# Side-chain changes at an antibody Fv interface with a MaoC-like dehydratase domain-containing protein

The target is the N-terminal part of a MaoC-like dehydratase domain-containing protein from *Azospirillum*.

Target sequence: MHLFDTLREGAAFGAQELHLSDALMERWTSLYPDDPPDGRMPAGMIAVASMRAYSSLVVPRPPGNIHGSQRYEMLRRPVVGERLTTRIACAGKELKRDRRWVHFDTETVGEDGTPCFRGRMTILWAA

Starting antibody Fv, heavy and light variable domains: VH: EVQLVESGGGLVQPGGSLRLSCAASGYTFTSYAMNWVRQAPGKGLEWVGMIRPKYNLTRYNQKFKDRFTISVDKSKNTLYLQMNSLRAEDTAVYYCARDGDDPDAGALAYWGQGTLVTVSS VL: DIQMTQSPSSLSASVGDRVTITCRASKTITKYLAWYQQKPGKAPKLLIYSASTLYSGVPSRFSGSGSGTDFTLTISSLQPEDFATYYCQQTYLTLSTFGQGTKVEIK

Structure prediction before any mutation:
Amino acid sequence: MHLFDTLREGAAFGAQELHLSDALMERWTSLYPDDPPDGRMPAGMIAVASMRAYSSLVVPRPPGNIHGSQRYEMLRRPVVGERLTTRIACAGKELKRDRRWVHFDTETVGEDGTPCFRGRMTILWAA
Amino acid sequence: EVQLVESGGGLVQPGGSLRLSCAASGYTFTSYAMNWVRQAPGKGLEWVGMIRPKYNLTRYNQKFKDRFTISVDKSKNTLYLQMNSLRAEDTAVYYCARDGDDPDAGALAYWGQGTLVTVSS
Amino acid sequence: DIQMTQSPSSLSASVGDRVTITCRASKTITKYLAWYQQKPGKAPKLLIYSASTLYSGVPSRFSGSGSGTDFTLTISSLQPEDFATYYCQQTYLTLSTFGQGTKVEIK
Repeated sequence: MHLFDTLREGAAFGAQELHLSDALMERWTSLYPDDPPDGRMPAGMIAVASMRAYSSLVVPRPPGNIHGSQRYEMLRRPVVGERLTTRIACAGKELKRDRRWVHFDTETVGEDGTPCFRGRMTILWAA
Repeated sequence: EVQLVESGGGLVQPGGSLRLSCAASGYTFTSYAMNWVRQAPGKGLEWVGMIRPKYNLTRYNQKFKDRFTISVDKSKNTLYLQMNSLRAEDTAVYYCARDGDDPDAGALAYWGQGTLVTVSS
Repeated sequence: DIQMTQSPSSLSASVGDRVTITCRASKTITKYLAWYQQKPGKAPKLLIYSASTLYSGVPSRFSGSGSGTDFTLTISSLQPEDFATYYCQQTYLTLSTFGQGTKVEIK
């Protein structure tokens, strides 16, 4: 269980792959017709890739966590067909007014190893 | 019936340029990735690159990225390979090939007969 | 990025023999491997994709197996028309690569 008191700045939680397959692009377009691929990763999918890494790698988590904020730095937009790798690590934690804030950094790289985008997510930690 | 026919090969001097063509028929041209694969005499297969015509999206073997350009003319259902700054080691049979019906598999189900490029003084 | 190594480089066999060719990837490619047959002066022909799926029209004596980094093409009973060079290809990355080939010769 990843509790606030046991989370450490710099702790790594591994990596997750995402294949920008034709099947995924068709499913995305069906769900979000205003965000179609134009040969590149849909804009909304960038956030989803980062949240998938958090949801699957930072486990187990206490129930009741609340997603506070998320920001991204775009370096290169991935292309359809590419296999991406996202890594996530604890970037820090803060205790403010009895609220537990945890910060995670994500980095997503392309199949050639070059960085595509980086994210910072901030989550209100329940326990 | 899917048919792929390469043309444009021939003799060229080192440093020269040549454009290969691949005429495609028997399928919806924009629905499948198209590839160039080469084979030097007595050697194995070497993937040159690909294009997804739907997105005009190209990907290249890093070995060729500065000298070779892949493009399509959708109105003619034709794939091209522009080769510049040719070297003797570029002497090969050049094949065009189309992906199979499963786009995630990435396998090359249909091939042309090839066109020979000879780079020689 | 991903190197494909076939073995053996060549082999001699008789009609009716069971022939096994291996292909090793330098990194995991899960199941994304294809096998091709090529005869002299001809374009390659797809035999197997996704490691073990037989392409339409390919005789059932051909089979593929493996996942991860180690893959095998098997010809259960070699026929005269099977003397050729065989190539594997990783299709896991967009930047695709072929093995160096395995020549199957008549003994």

The structures and the shifts in binding described here are all computed, none is measured at the bench, and whether any of these designs really binds is unknown. Numbering runs sequentially along each chain shown; H: and L: mark the antibody's heavy and light chains, and residues without a prefix belong to the target.

## CDR-L1 position 32, CDR-H3 position 104 and CDR-H2 position 52

The first variant, L:Y32P, is made in CDR-L1 of the starting design, which serves as the reference: the best-ranked design so far, from which each variant is built and against which it is compared. It ranks lower. In the reference, L:Tyr32 lies against the target's Arg83. The model does not place the proline variant with confidence, so its new contacts cannot be read. Proline is smaller and has no aromatic ring, which probably costs the surface that covers Arg83. The reference keeps its tyrosine.

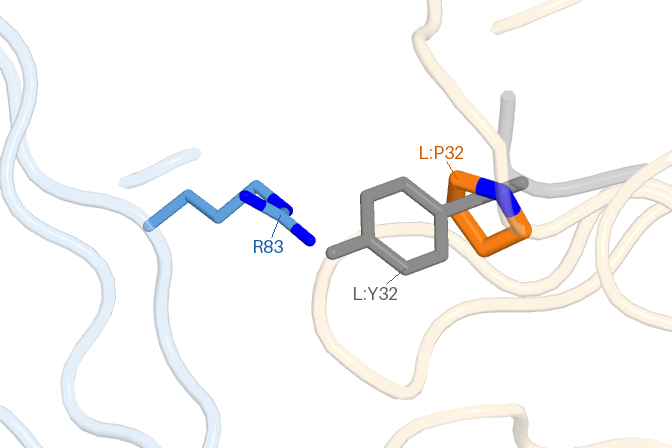
Close-up of L:Y32P laid onto the earlier design's pose, with the old side chain in gray, the new one in orange and the target's Arg83 in blue. Each close-up shows one of several predicted models, with close polar atoms joined by dashes; the discussion ignores those that don't recur across predictions.

In CDR-H3, the change H:D104Y is predicted to bind worse than the reference. H:Asp104 makes only marginal contact with the target's His19 and Ser21, so there is little direct contact to lose. The tyrosine variant has no reliably modelled position. The change replaces a small, negatively charged side chain with a large, neutral aromatic one, and the loss of charge, the added bulk or both may be at fault. Aspartate stays in the reference.

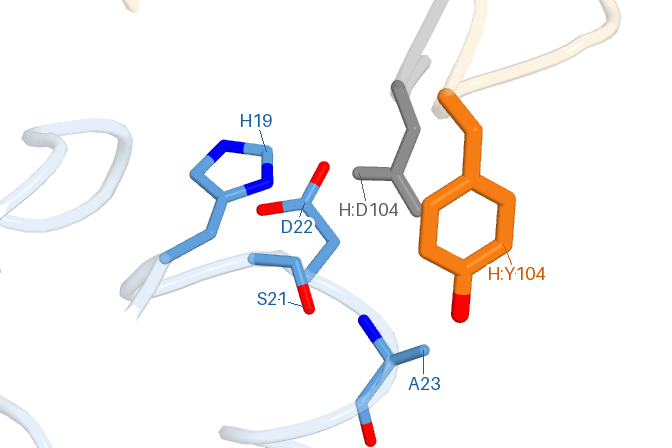
Close-up of H:D104Y laid onto the earlier design's pose, with the target's His19, Ser21, Asp22 and Ala23.

The variant H:R52F, in CDR-H2, is also expected to reduce affinity. H:Arg52 forms a salt bridge with the target's Asp22, pairing a positive side chain with a negative one. Phenylalanine is large but uncharged and cannot form that pair, which is the likeliest reason for the lower rank, although the model gives no dependable view of the new side chain. The arginine is retained.

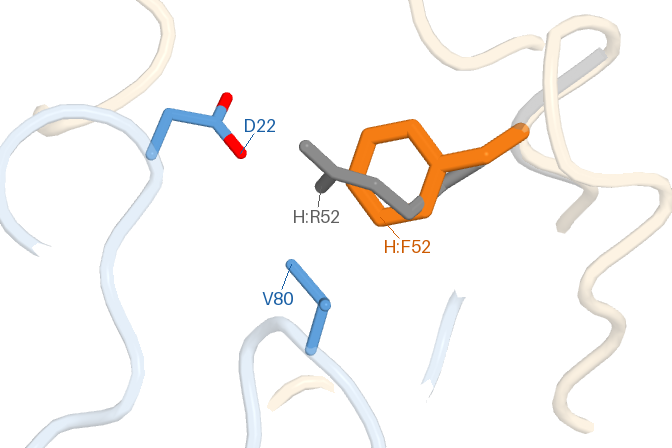
Close-up of H:R52F laid onto the earlier design's pose, with the target's Asp22 and Val80.

Position 104 of CDR-H3 is revisited with H:D104N, and this variant ranks below the reference too. Asparagine is nearly the same size as aspartate and still polar, but it carries no charge. Bulk therefore cannot explain this result, and the negative charge itself probably matters, even though H:Asp104 only grazes His19 and Ser21 in the reference. The asparagine's own contacts are not confidently resolved. The reference is again unchanged.

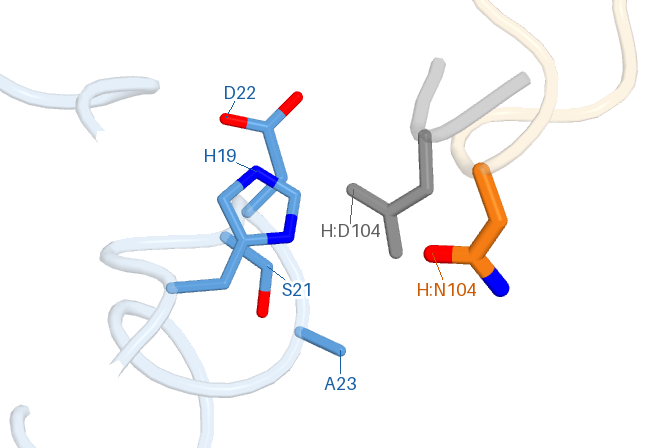
Close-up of H:D104N laid onto the earlier design's pose, with the target's His19, Ser21, Asp22 and Ala23.

## CDR-L3 position 92 and the tip of CDR-H2

In CDR-L3, L:Y92H leaves the predicted binding about level with the reference. L:Tyr92 contributes in two ways: its backbone hydrogen-bonds to the target's Arg83, and its side chain rests on the same residue. Histidine keeps both contacts. The hydrogen bond comes from the backbone, so it need not depend on the side chain, and histidine offers a smaller aromatic ring for the packing. With no gain in rank, the change is not carried forward, and tyrosine remains.

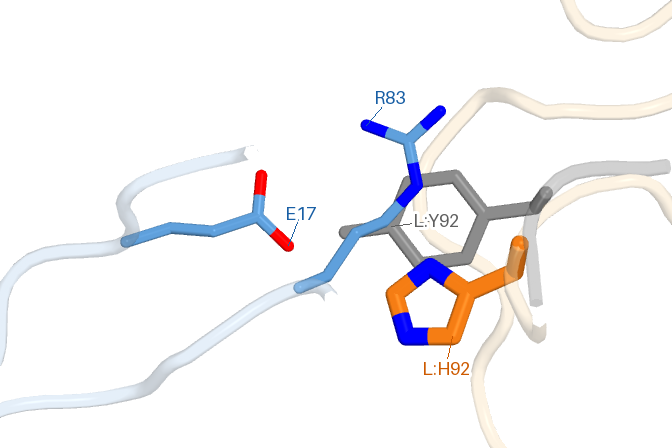
Close-up of L:Y92H, with the target's Glu17 and Arg83.

The next variant, H:Y55S, lies in CDR-H2 and ranks lower. H:Tyr55 packs against the target's Asp38, Gly39 and Val80, spanning a stretch of loop and the neighbouring valine. Serine is polar but far smaller, and it probably cannot cover the same surface. No trustworthy placement of the variant is available to show what replaces those contacts. The reference holds on to H:Tyr55.

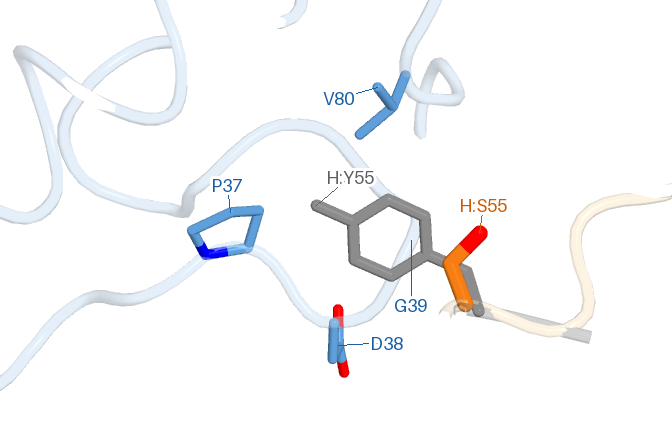
Close-up of H:Y55S laid onto the earlier design's pose, with the target's Pro37, Asp38, Gly39 and Val80.

At the same position, H:Y55L is likewise predicted to bind worse. Leucine restores much of the greasy bulk that serine lacks, yet it does not rescue the site. What leucine and serine both lack is the aromatic ring, so the contact with Asp38, Gly39 and Val80 seems to call for a broad aromatic side chain and not merely a hydrophobic one. This remains an inference, because the modelled position of leucine is uncertain. Tyrosine stays.

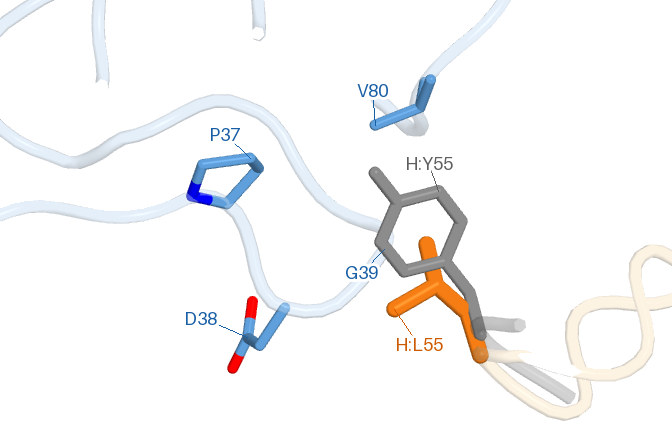
Close-up of H:Y55L laid onto the earlier design's pose, with the target's Pro37, Asp38, Gly39 and Val80.

With H:R52E, position 52 of CDR-H2 receives a side chain of opposite charge, and the variant ranks lower than the reference. Where H:Arg52 pairs with the target's Asp22, glutamate would bring a second negative charge towards an acidic residue. Repulsion in place of attraction is the probable cause, though the model does not settle on a position for the glutamate. Arginine is kept.

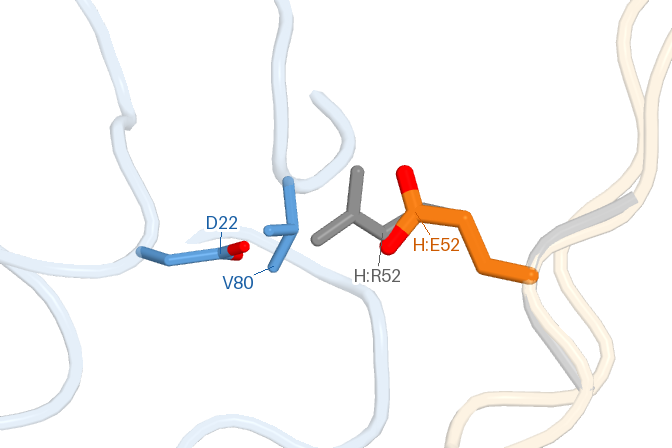
Close-up of H:R52E laid onto the earlier design's pose, with the target's Asp22 and Val80.

Still in CDR-H2, H:N56G is expected to reduce affinity. H:Asn56 sits between H:Tyr55 and H:Leu57, which both touch the target, but it has no steady target contact of its own. The contacts therefore do not explain the lower rank, and the variant's pose is too uncertain to help. Asparagine remains in the reference.

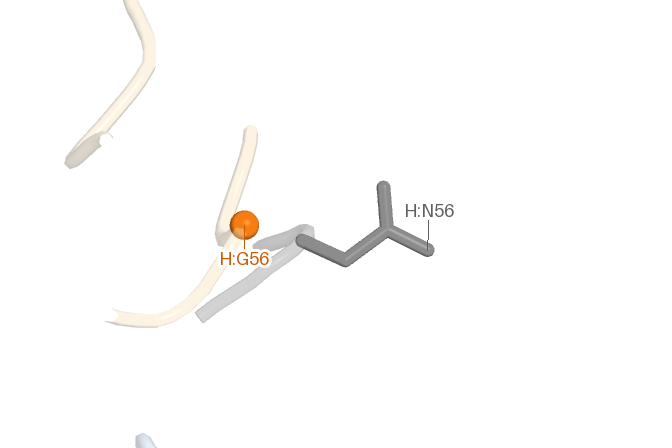
Close-up of H:N56G, with no target residue close enough to be drawn.

## CDR-H3 position 103, CDR-L1 position 30 and CDR-H2 position 52

In CDR-H3, H:P103D ranks far higher than the reference and becomes the new one. H:Pro103 only brushes the target's Asp22. The aspartate side chain hydrogen-bonds to the backbone of Asp22 and Ala23 and also packs on Asp22. Next to it, H:Asp104 gains a salt bridge with the target's Arg83. There is a cost, since the new acid lies close to the like charge of Asp22. The gain probably reflects a polar side chain that can form hydrogen bonds where proline's cannot, and the predicted benefit outweighs the repulsion.

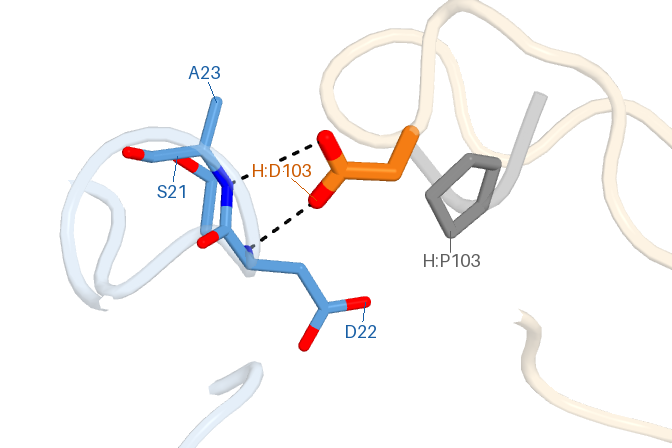
Close-up of H:P103D, with the target's Ser21, Asp22 and Ala23.

The variant L:T30K, in CDR-L1, is predicted to bind better than this updated reference and is carried forward in its turn. L:Thr30 has only slight contact with the target's Glu17. Lysine packs on Glu17 and forms a salt bridge with it. A longer, positively charged side chain facing an acid is a natural match, and that new charge pair is the likely source of the improvement.

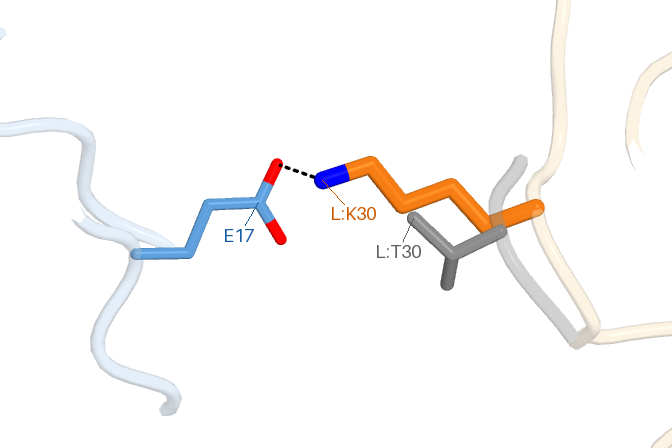
Close-up of L:T30K, with the target's Glu17.

Back in CDR-H2, H:R52L ranks far lower than the reference. By this stage H:Arg52 not only pairs with the target's Asp22 but also packs on Val80. Leucine could in principle still offer Val80 a hydrophobic partner, but it has no charge for Asp22. The loss of the salt bridge is again the simplest explanation, with the caveat that the leucine variant is not confidently modelled. The reference keeps arginine.

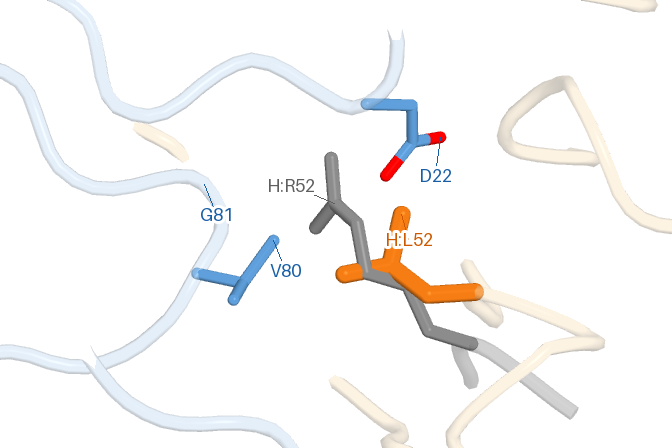
Close-up of H:R52L, with the target's Asp22, Val80 and Gly81.

## CDR-L3 position 93, CDR-L1 position 32 and the CDR-H3 loop

In CDR-L3, L:L93I is expected to enhance affinity, and the variant becomes the reference. Both leucine and isoleucine pack on the target's Glu111, and the two side chains are equal in size and equally hydrophobic, so the direct contact does not account for the gain. The modelled differences lie elsewhere. H:Arg52 gains a hydrogen bond to the backbone of Val80, and L:Tyr32 gains one to Glu17. Against that, H:Leu57 no longer packs on Val80, and H:Asp103 loses its hydrogen bond to the backbone of Asp22 along with the nearby like charge. These shifts may together favor the variant, but nothing isolates their effects.

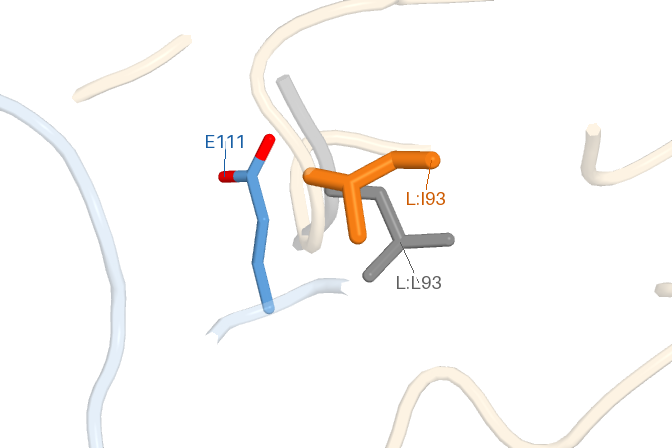
Close-up of L:L93I, with the target's Glu111.

At position 32 of CDR-L1, L:Y32L ranks lower. In the current reference, L:Tyr32 hydrogen-bonds to the target's Glu17 and packs on both Glu17 and Arg83. Leucine still packs on Arg83 but gives up Glu17 altogether. Elsewhere, H:Leu57 regains Val80 and H:Asp104 picks up hydrogen bonds to His19 and Arg83, while H:Arg52 loses its bond to the backbone of Val80. The new contacts evidently do not compensate in the prediction, probably because leucine lacks tyrosine's polar hydroxyl group. Tyrosine stays.

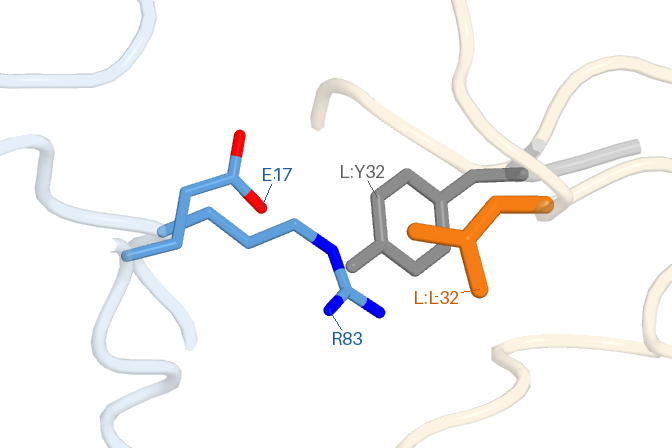
Close-up of L:Y32L, with the target's Glu17 and Arg83.

In CDR-H3, H:A107P is predicted to bind worse than the reference. Neither the alanine nor the proline has a steady contact with the target, so the interface offers no explanation for the drop. The reference retains H:Ala107.

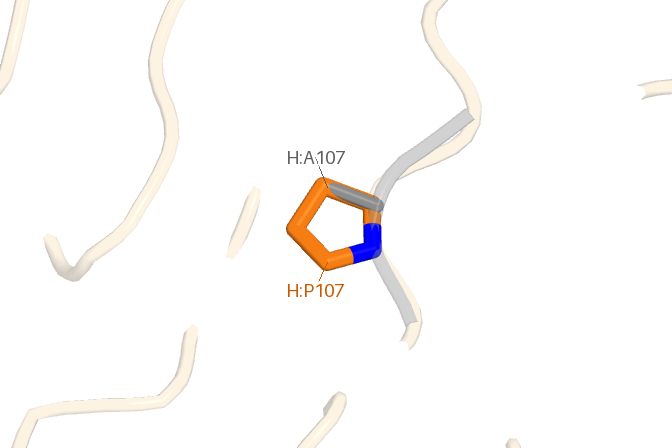
Close-up of H:A107P, with no target residue close enough to be drawn.

The variant H:R52P, in CDR-H2, ranks far lower. H:Arg52 now does three things: it forms the salt bridge with the target's Asp22, hydrogen-bonds to the backbone of Val80 and packs on Val80. Proline is short and uncharged, so it can supply neither the charge nor the side-chain hydrogen bond, which plausibly accounts for the large drop. Its modelled position is not reliable. Arginine remains in place.

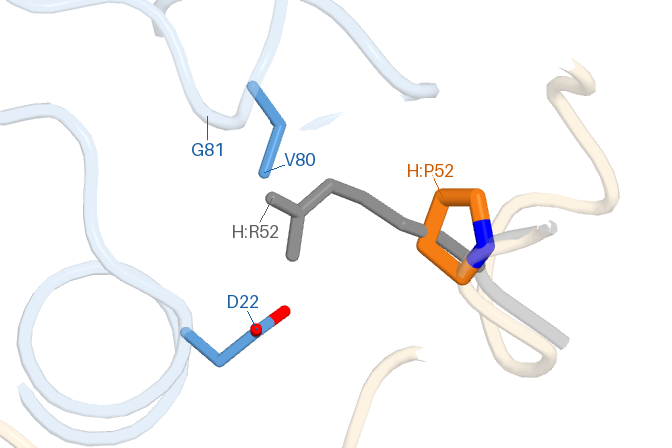
Close-up of H:R52P laid onto the earlier design's pose, with the target's Asp22, Val80 and Gly81.

In CDR-H3, H:D102G makes no clear difference to the predicted binding. H:Asp102 hydrogen-bonds to the target's Ser21 and packs on Ala23, whereas glycine, with no side chain to offer, retains only faint contact with His19, Ser21 and Ala23. The visible contacts of H:Asp102 therefore seem to add little to the predicted binding. The change is not adopted.

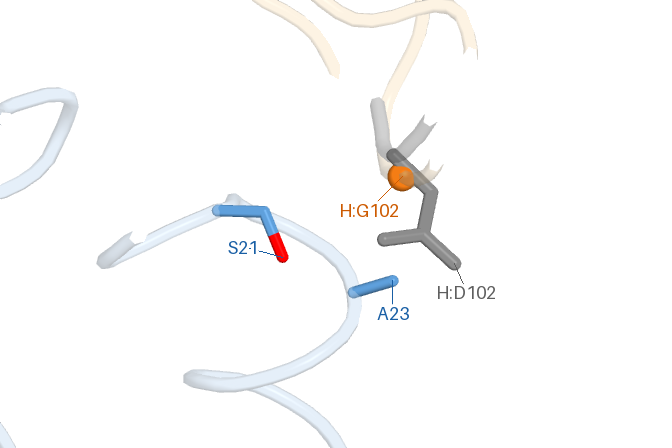
Close-up of H:D102G, with the target's Ser21 and Ala23.

The best-ranked design is thus the one that carries H:P103D, L:T30K and L:L93I together. It ranks far higher than the starting design, and its interface is modelled with moderate confidence.

Final antibody Fv, heavy and light variable domains: VH: EVQLVESGGGLVQPGGSLRLSCAASGYTFTSYAMNWVRQAPGKGLEWVGMIRPKYNLTRYNQKFKDRFTISVDKSKNTLYLQMNSLRAEDTAVYYCARDGDDDDAGALAYWGQGTLVTVSS VL: DIQMTQSPSSLSASVGDRVTITCRASKTIKKYLAWYQQKPGKAPKLLIYSASTLYSGVPSRFSGSGSGTDFTLTISSLQPEDFATYYCQQTYITLSTFGQGTKVEIK

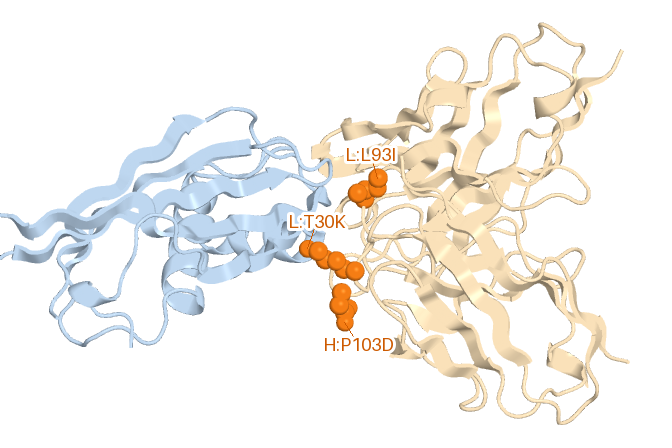
The whole final complex, with the target in pale blue, the binder in pale orange and the side chains that differ from the start as orange spheres.

## What this target wants from a binder

The predictions favor a binder that matches the target's charges. At H:52 they favor arginine, facing Asp22 and Val80: phenylalanine, glutamate, leucine and proline all rank lower, so neutral or acidic side chains are best avoided there. At L:30, lysine suits Glu17 better than threonine does. The computed interface also pairs H:Arg59 with Glu111, though no variant tests that position.

Aromatic side chains are favored at two places. H:55 calls for tyrosine over Pro37, Asp38, Gly39 and Val80, since neither a small polar residue nor a greasy one without a ring replaces it. L:32 also favors tyrosine, which reaches both Glu17 and Arg83, over proline or leucine. At L:92, tyrosine and histidine rank about equally, in keeping with a backbone hydrogen bond to Arg83 that both retain.

In CDR-H3, aspartate is strongly favored over proline at H:103, despite the nearby acid of Asp22. Aspartate is also favored at H:104, where removing the charge lowers the rank even when size is preserved. H:102 appears tolerant, as glycine does about as well as aspartate. At L:93, isoleucine is preferred to leucine, for reasons the contacts leave open.

Finally, distance from the target does not make a position free to change. Glycine at H:56 and proline at H:107 both rank lower without any steady contact being lost, so the predictions favor leaving those loop residues as they are.